# Redesigning a three-helix minibinder against ureidoglycolate hydrolase

The target is ureidoglycolate hydrolase from Bacillota.

Target sequence: MKKIKVEQLTKEAFAEFGEVLSYEGREDCGAKGSHTWYPQVVVRDTPTSINLMEVFRKPFTVKKFEAHDHTEENLFAMTGGIIVPFAPAGKPDPDKVRAFYIPKGMGISCKPGVWHWAPNTLDDSVHCLVIFKNNTSHEDIYFDELPEEIGLEL

Starting design, a 66-residue minibinder: MSPLVAAYLYRLEKLKDQPEKLESKIRYALSQPEAEYRDGIREAASLSGSEAVKETYRRLAAELLQ

The predicted pose of the binder on its target:
């Protein structure tokens, strides 16, 4: 079984798949002594749904992928860090599959057409937010598979 | 090639021998309000090696974009 190393989430490493949604490099517009405020991390102008997901620890492998063509997908790790595999749009290429660790309190914006799959976790479970164009899971979802499973090494 | 065009081209290749699904996919992309999807499906159809894909695109574009 081919194995790939789970990468640290950085803007540079993730750029081919999308953007990192974090505090880094953003101006804090909050109130001292009370809270931070980082406005406009994502700005959407289409009908949009916010979806709740609980992910459970499972074998650290990937074979199946999903993609959405008409929306970016925002995924946030709420209660713990998550591990997510990605592949470039088009025919899934086993040689271009990558995986990232998304720390608790951070997220990503995945480009339209980019392959991804349900997060994994080192905890028993983690709660996530998924944000994309309304009705995406019913109207704009595609699945495919790699020829063989790929193992994800931490 | 942009990720969207790459995705569309792959979708069309998988559907080239399934006329009803091929028509549905192209119609869906052409019916999106954002111009990038119409431009993307046009570019993907132009890059396709399938005459069925190209003919289906031309027919639906004539129907929907005019």
């Amino acid at each position: 079984m081919k194995k790939i190393k789970v990468e640290q989430l950085t803007k540079e490493a993730f750029a081919e798949f999308g953007e990192v949604l974090s505090y880094e490099g953003r101006e804090d517009c909050g109130a001292k002594g009370s809270h931070t405020w980082y406005p406009q991390v994502v700005v959407r102008d289409t009908p949009t749904s916010i979806n709740l997901m609980e992910v459970f620890r499972k074998p650290f492998t990937v074979k199946k992928f999903e993609a959405h063509d008409h929306t970016e997908e925002n995924l946030f790790a709420m209660t713990g860090g998550i591990i997510v595999p990605f592949a470039p749009a088009g025919k899934p290429d086993p040689d271009k599959v990558r995986a990232f660790y998304i720390p608790k309190g951070m997220g990503i914006s995945c480009k339209p057409g980019v392959w991804h799959w349900a997060p994994n976790t080192l905890d028993d479970s983690v709660h996530c937010l998924v944000i994309f164009k309304n009705n995406t899971s019913h109207e704009d979802i595609y699945f495919d598979e790699l020829p063989e499973e790929i193992g994800l090494e931490l | 090639m942009s990720p969207l065009v790459a995705a569309y081209l792959y979708r069309l290749e998988k559907l080239k021998d399934q006329p009803e699904k091929l028509e549905s996919k192209i119609r869906y992309a052409l019916s999106q309000p954002e111009a990038e999807y119409r431009d993307g499906i046009r570019e993907a159809a132009s890059l396709s090696g399938s005459e069925a894909v190209k003919e289906t695109y031309r027919r639906l574009a004539a129907e929907l974009l005019q």

Every structure and every binding effect described here was computed, not measured in a laboratory.

## Leucine in place of Glu34

The first mutation put leucine in place of Glu34, in the loop before the binder's third helix. The design was inferior by the score, so the starting design remained the best. Glu34 had lain at the edge of the interface, lightly touching the target's Thr46 and Lys133. Leu34 made only slight contact with the target's Asp45, and Tyr28 of the binder lost its contact with Glu139. A likely reason is charge: glutamate suits a neighbouring lysine, whereas leucine offers it nothing.

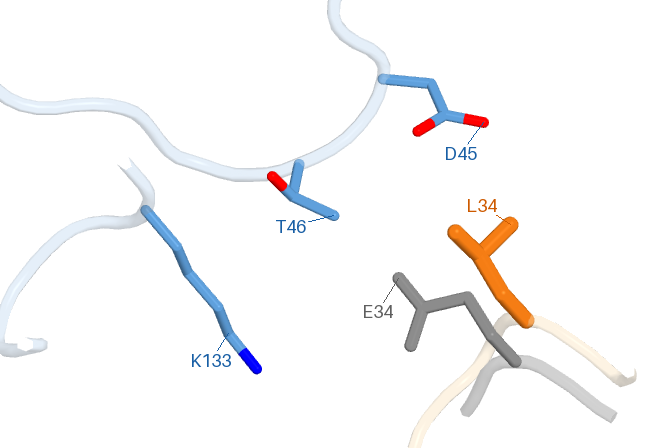
Leucine (orange) in place of Glu34 (gray), with target residues Asp45, Thr46 and Lys133 in blue. The close-ups each come from a single predicted structure, whose polar contacts are dashed; the text goes by what most predictions agree on, which may be fewer bonds.

## Glycine in place of Tyr10

Tyr10 sits in the middle of the first helix, and here it became glycine. The design was predicted to bind far worse, and the mutation was dropped. Tyr10 had rested against Gly90, Lys91, Pro92, Trp115 and Asp144 of the target, with a hydrogen bond to Asp144. The model with Gly10 was too uncertain for its contacts to be read. Since glycine has no side chain, the loss of a large aromatic group that filled this surface probably explains much of the drop.

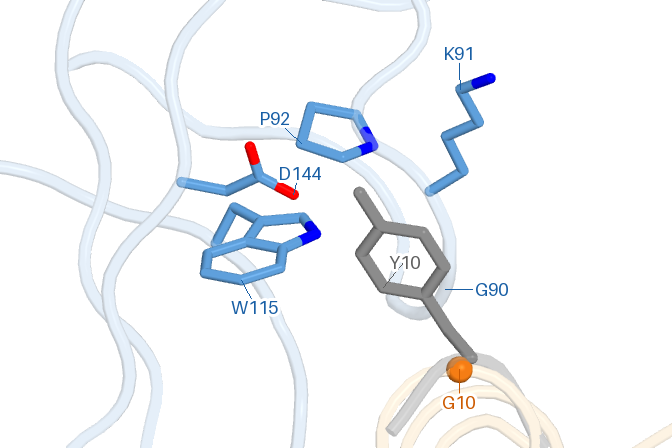
Glycine in place of Tyr10, with target residues Gly90, Lys91, Pro92, Trp115 and Asp144.

## Isoleucine in place of Pro3

This mutation lay at the start of the first helix, where isoleucine replaced Pro3. By the score the design was far inferior, and Pro3 was kept. The proline had made light contact with the target's Ala89, Lys111 and Pro112; Ile3 settled against Lys111 instead. Elsewhere, the binder's Tyr28 gained a hydrogen bond to Glu139, while Ala6 lost its contact with Ala89. These modest exchanges do not account for so large a fall.

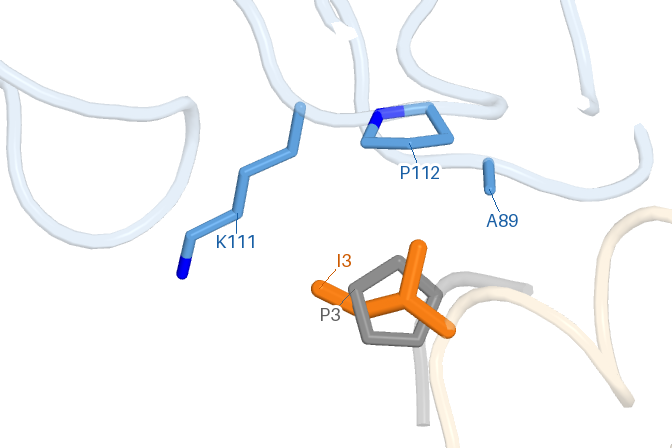
Isoleucine in place of Pro3, with target residues Ala89, Lys111 and Pro112.

## Alanine in place of Ser24

Ser24, on the second helix, was changed to alanine. The score hardly moved, and the best design so far was unchanged. Neither serine nor alanine had a steady contact with the target, which fits the flat result: a small change away from the interface had little there to alter.

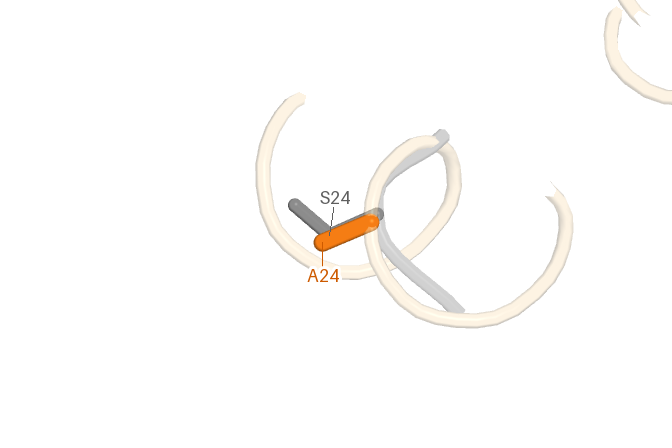
Alanine in place of Ser24, with no target residue close enough to be drawn.

## Asparagine in place of Ala7

On the first helix, asparagine took the place of Ala7. The design ranked level with the best so far and was not carried forward. Ala7 had only brushed against Asp69, Ala89, Gly90 and Gly113 of the target. Asn7 formed hydrogen bonds to Asp69 and to the backbone of Gly90, and it also touched Ala89. In exchange, the binder's Ala6 lost Ala89, and Tyr10 lost its packing against Trp115 and Asp144. The new polar contacts may have been offset by the weaker fit of these neighbours.

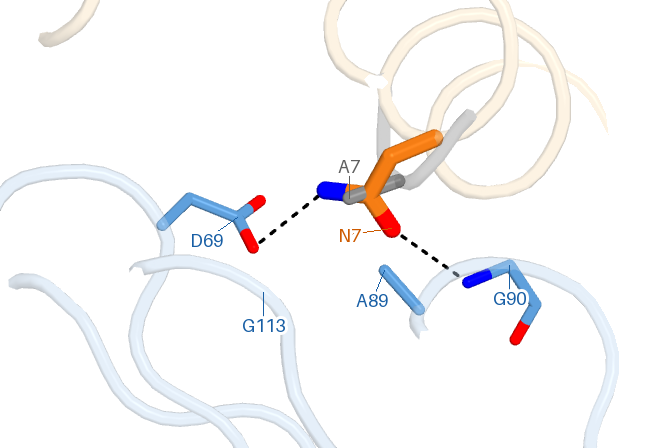
Asparagine in place of Ala7, with target residues Asp69, Ala89, Gly90 and Gly113.

## Arginine in place of Glu36

Glu36, at the start of the third helix, was replaced by arginine. This design was predicted to bind better than the starting design and became the best so far. Glu36 had no steady contact with the target, whereas Arg36 formed a salt bridge with the target's Glu72. Tyr37, next door, added a hydrogen bond to the backbone of Thr71. The reversal of charge is the likeliest reason, since a positive side chain suits an acidic neighbour and a negative one does not.

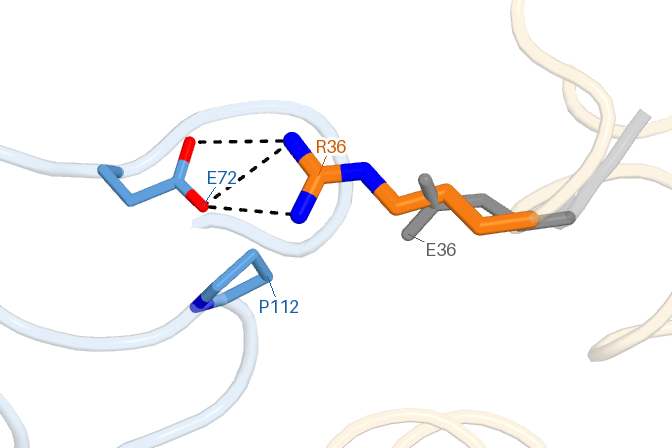
Arginine in place of Glu36, with target residues Glu72 and Pro112.

## Arginine in place of Tyr37

The next position along the third helix was Tyr37, and it too became arginine. The design was far inferior by the score, so Tyr37 stayed, alongside the new Arg36. Tyr37 had lain against the target's His70 and formed hydrogen bonds to the backbone of His70 and Thr71. With Arg37, no trustworthy arrangement of the complex emerged. Arginine lacks tyrosine's aromatic ring, which may be what this spot beside His70 needs.

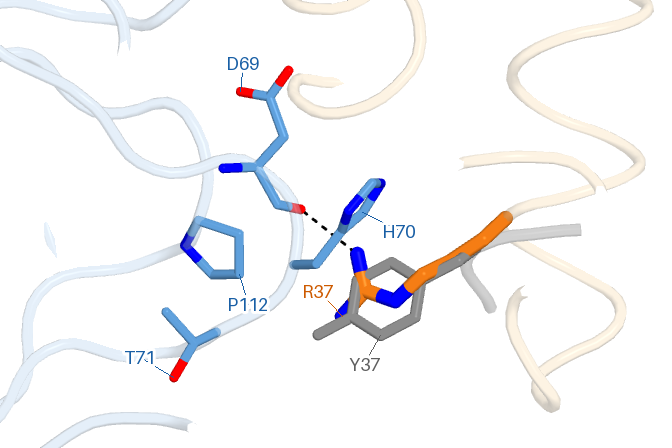
Arginine in place of Tyr37, with target residues Asp69, His70, Thr71 and Pro112.

## Glycine in place of Ala6, methionine in place of Arg11, serine in place of Arg36

Three mutations were made together: two on the first helix, at Ala6 and Arg11, and one on the third, at Arg36. The design was predicted to bind far worse, and none of them was kept. Before the change, Ala6 touched the target's Ala89, Arg11 formed a salt bridge with Asp69 and lay against Trp115 and Tyr142, and Arg36 was paired with Glu72. The new model was too unsure to show what replaced these contacts. Losing two positive charges that faced acidic residues probably hurt, but the share of each mutation cannot be separated.

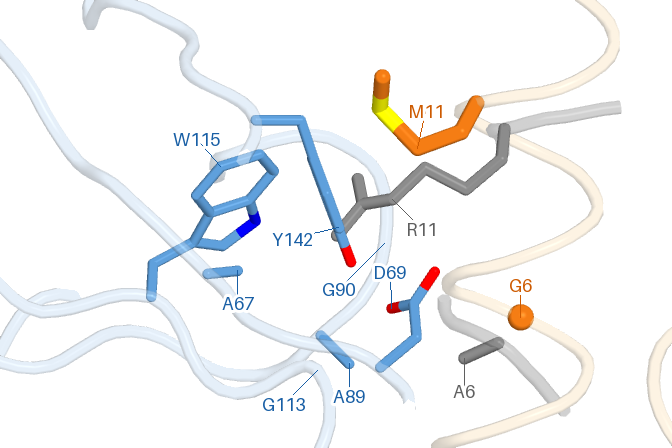
Methionine in place of Arg11 and glycine in place of Ala6, with target residues including Ala67, Asp69, Ala89, Trp115 and Tyr142.

## Leucine in place of Tyr8

Leucine replaced Tyr8 on the first helix. The outcome was about even, and the best design so far kept its tyrosine. Tyr8 had touched Asp69 and His70 of the target and formed a hydrogen bond to His70; Leu8 kept only the contact with Asp69. Ala7 of the binder gained a contact with Gly113, while Ala6 lost Ala89. The contacts alone would suggest a loss, so they do not explain the even score.

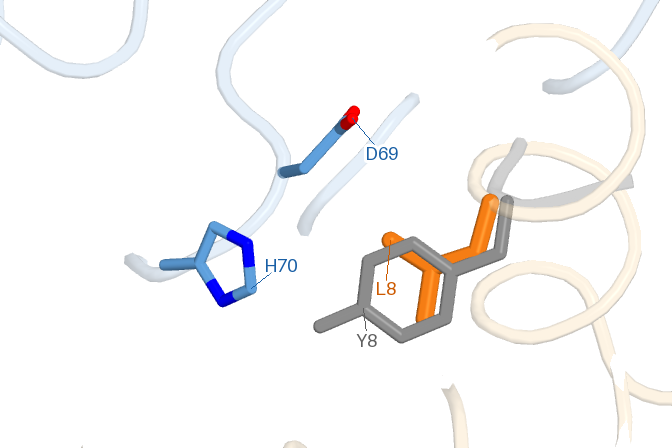
Leucine in place of Tyr8, with target residues Asp69 and His70.

## Proline in place of Ala7, arginine in place of Lys14, glutamate in place of Arg36

This design combined proline in place of Ala7 and arginine in place of Lys14, both on the first helix, with a return to glutamate at position 36. It was far inferior by the score, and all three mutations were discarded. Lys14 had formed a salt bridge with the target's Asp144, and Arg36 one with Glu72, while Ala7 made only light contact. No dependable pose was predicted for the new side chains. Proline within a helix often disturbs it, which may have contributed, but the trial does not isolate that effect.

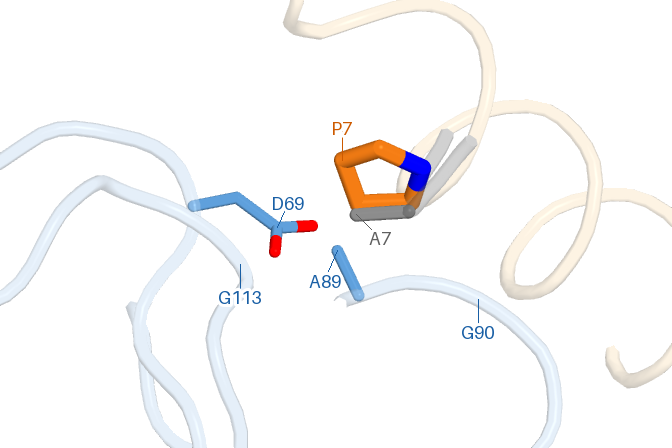
Proline in place of Ala7, with target residues Asp69, Ala89, Gly90 and Gly113.

## Leucine in place of Ala29

Ala29, on the second helix, was enlarged to leucine. The design was predicted to bind better, and Leu29 joined Arg36 in the best design so far. Both alanine and leucine only grazed the target's His70. Around them, the binder's Pro3 gained Val114 and Tyr28 gained a hydrogen bond to His70, but Tyr8 lost its packing against His70, Lys25 its salt bridge with Asp69, and Gln32 its hydrogen bond to Lys133. On contacts alone, the improvement is unexplained.

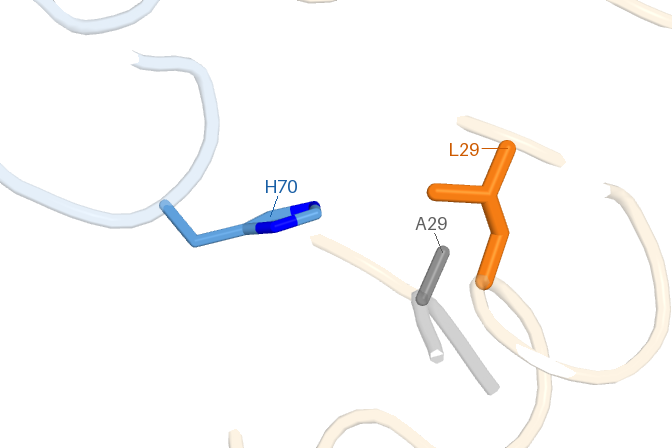
Leucine in place of Ala29, with target residue His70.

## Lysine in place of Pro3, glycine in place of Arg11, histidine in place of Arg36

Again three positions changed at once: Pro3 and Arg11 on the first helix became lysine and glycine, and Arg36 on the third became histidine. The design was predicted to bind far worse, leaving the best so far untouched. Pro3 had touched the target's Val114, Arg11 had paired with Asp69 and lain against Tyr142, and Arg36 had paired with Glu72. The new contacts could not be read with any confidence. Glycine certainly removes the charge that faced Asp69, a plausible part of the loss, though the three effects remain tangled.

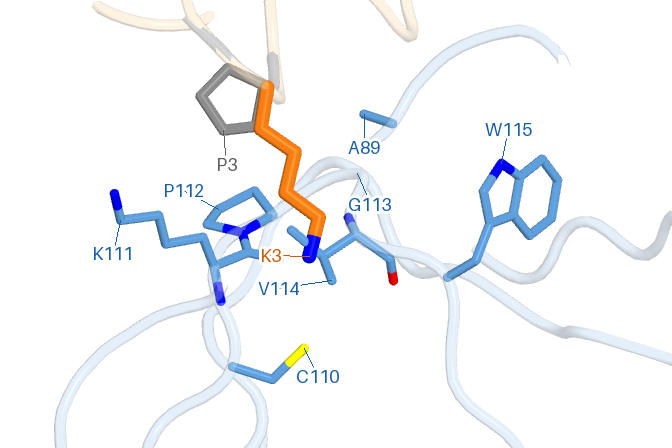
Lysine in place of Pro3, laid onto the earlier design's pose, with target residues including Ala89, Lys111, Pro112, Val114 and Trp115.

## Methionine in place of Leu15

Leu15, on the first helix, became methionine. By the score the design was inferior, and leucine was retained. Neither side chain had a steady contact with the target. The binder's Pro3 did lose Val114, and Tyr28 lost its hydrogen bond to His70. Those losses agree with the lower score, but how position 15 caused them is not clear.

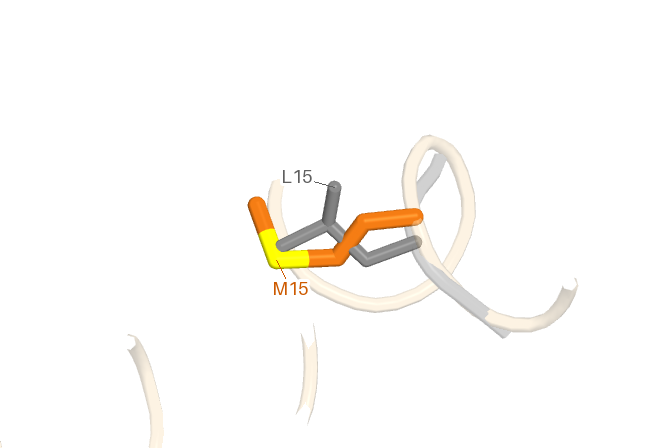
Methionine in place of Leu15, with no target residue close enough to be drawn.

## Serine in place of Ala7, methionine in place of Tyr28, lysine in place of Leu29

One mutation on the first helix, serine in place of Ala7, was joined by two on the second: methionine in place of Tyr28 and lysine in place of Leu29. The design was far inferior by the score and was set aside. Ser7 gained a hydrogen bond to the target's Asp69, and Lys29 a salt bridge with the same residue. Met28 still lay against His70 but lacked tyrosine's hydrogen bond to it, and Pro3 lost Val114. Loss of the aromatic, polar tyrosine may have outweighed the gains, although the mutations were not tested apart.

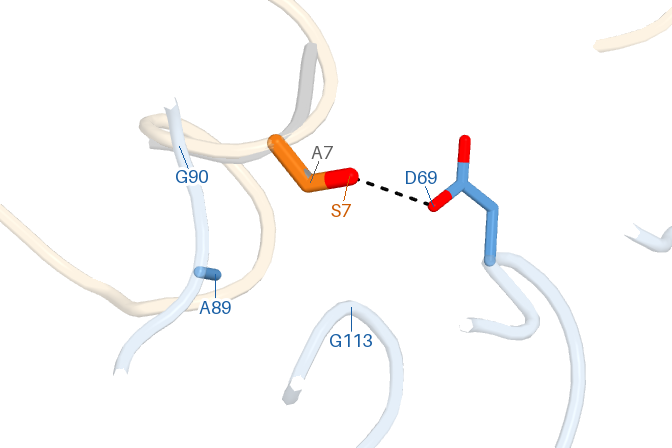
Serine in place of Ala7, with target residues Asp69, Ala89, Gly90 and Gly113.

## Methionine in place of Leu15, tyrosine in place of Lys25, alanine in place of Leu29

Here methionine replaced Leu15 on the first helix, while on the second, tyrosine replaced Lys25 and position 29 returned to alanine. The design was predicted to bind better, and all three mutations were carried forward with Arg36. Lys25 had contacted only the target's Tyr142, including a hydrogen bond. Tyr25 lay against both His70 and Tyr142 and formed a hydrogen bond to Asp69. Met15 now touched Tyr142, and Ala29 still only grazed His70. The added aromatic ring probably helped, but this trial alone cannot divide the credit.

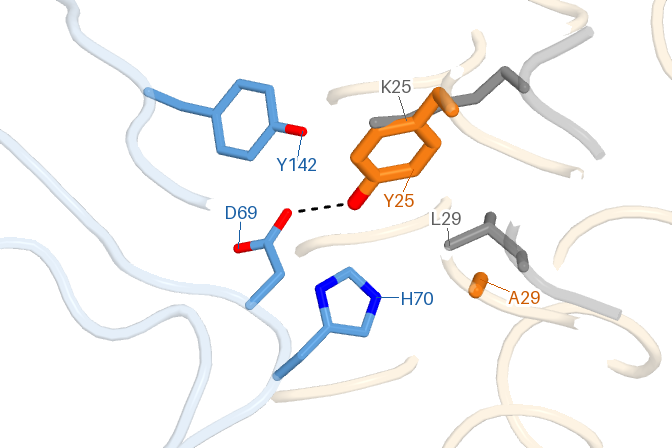
Tyrosine in place of Lys25 and alanine in place of Leu29, with target residues Asp69, His70 and Tyr142.

## Glutamine in place of Tyr25

The last mutation put glutamine in place of the new Tyr25 on the second helix. The design was predicted to bind worse, so Tyr25 stayed. Gln25 kept contact with the target's Tyr142 and formed a hydrogen bond to it, but lost both the hydrogen bond to Asp69 and the packing against His70. Glutamine is polar but has no aromatic ring, a likely reason it served less well between His70 and Tyr142.

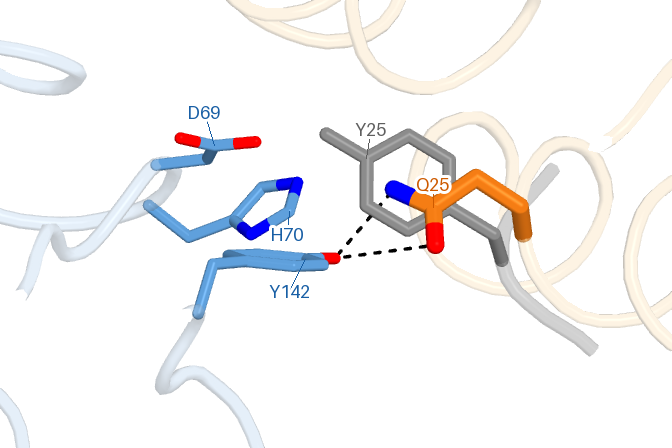
Glutamine in place of Tyr25, with target residues Asp69, His70 and Tyr142.

## The best design

The best design overall was the one with Met15, Tyr25 and Arg36, and with alanine at position 29 as at the start. It was predicted to bind far better than the starting design, and its modelled interface was confident.

Final sequence: MSPLVAAYLYRLEKMKDQPEKLESYIRYALSQPEARYRDGIREAASLSGSEAVKETYRRLAAELLQ

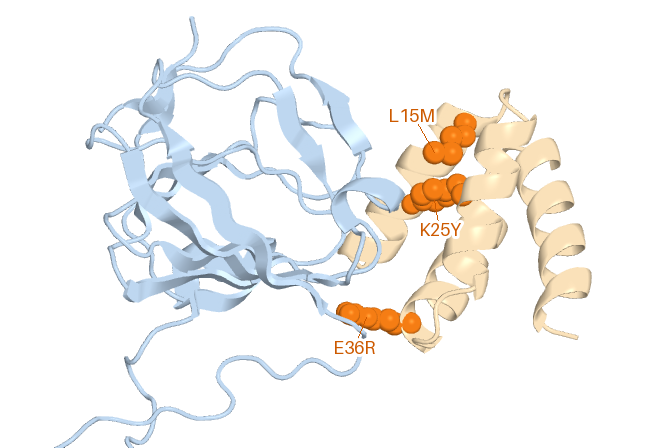
The whole final complex, with the target in pale blue, the binder in pale orange and the side chains that differ from the start as orange spheres.

## What this target wants from a binder

The predictions favor aromatic side chains around the target's His70, Tyr142 and Trp115. Tyr10 and Tyr37 carry much of the interface: glycine at the first and arginine at the second were each far worse alone. Tyrosine also surpassed glutamine at position 25. Tyr28 appears worth keeping, though methionine was tried there only in company. Tyr8 is more tolerant, as leucine scored about the same.

The target's acidic residues call for positive partners. Arginine at position 36, facing Glu72, beat glutamate in a direct comparison. Arg11 facing Asp69 and Lys14 facing Asp144 fit the same pattern, but their replacements were tested only in groups. Near Lys133 the preference reverses, and Glu34 did better than leucine.

Pro3 is best left alone, since isoleucine there was far worse. Position 7 gained nothing from asparagine, and the groups containing proline or serine there failed. Positions 15 and 29 depend on their surroundings: methionine at 15 was worse alone but part of a successful group, while leucine at 29 helped in one design and was absent from the best. What the predictions advise against is removing a central tyrosine, placing a negative charge beside Glu72, or judging a mutation by its number of new contacts alone.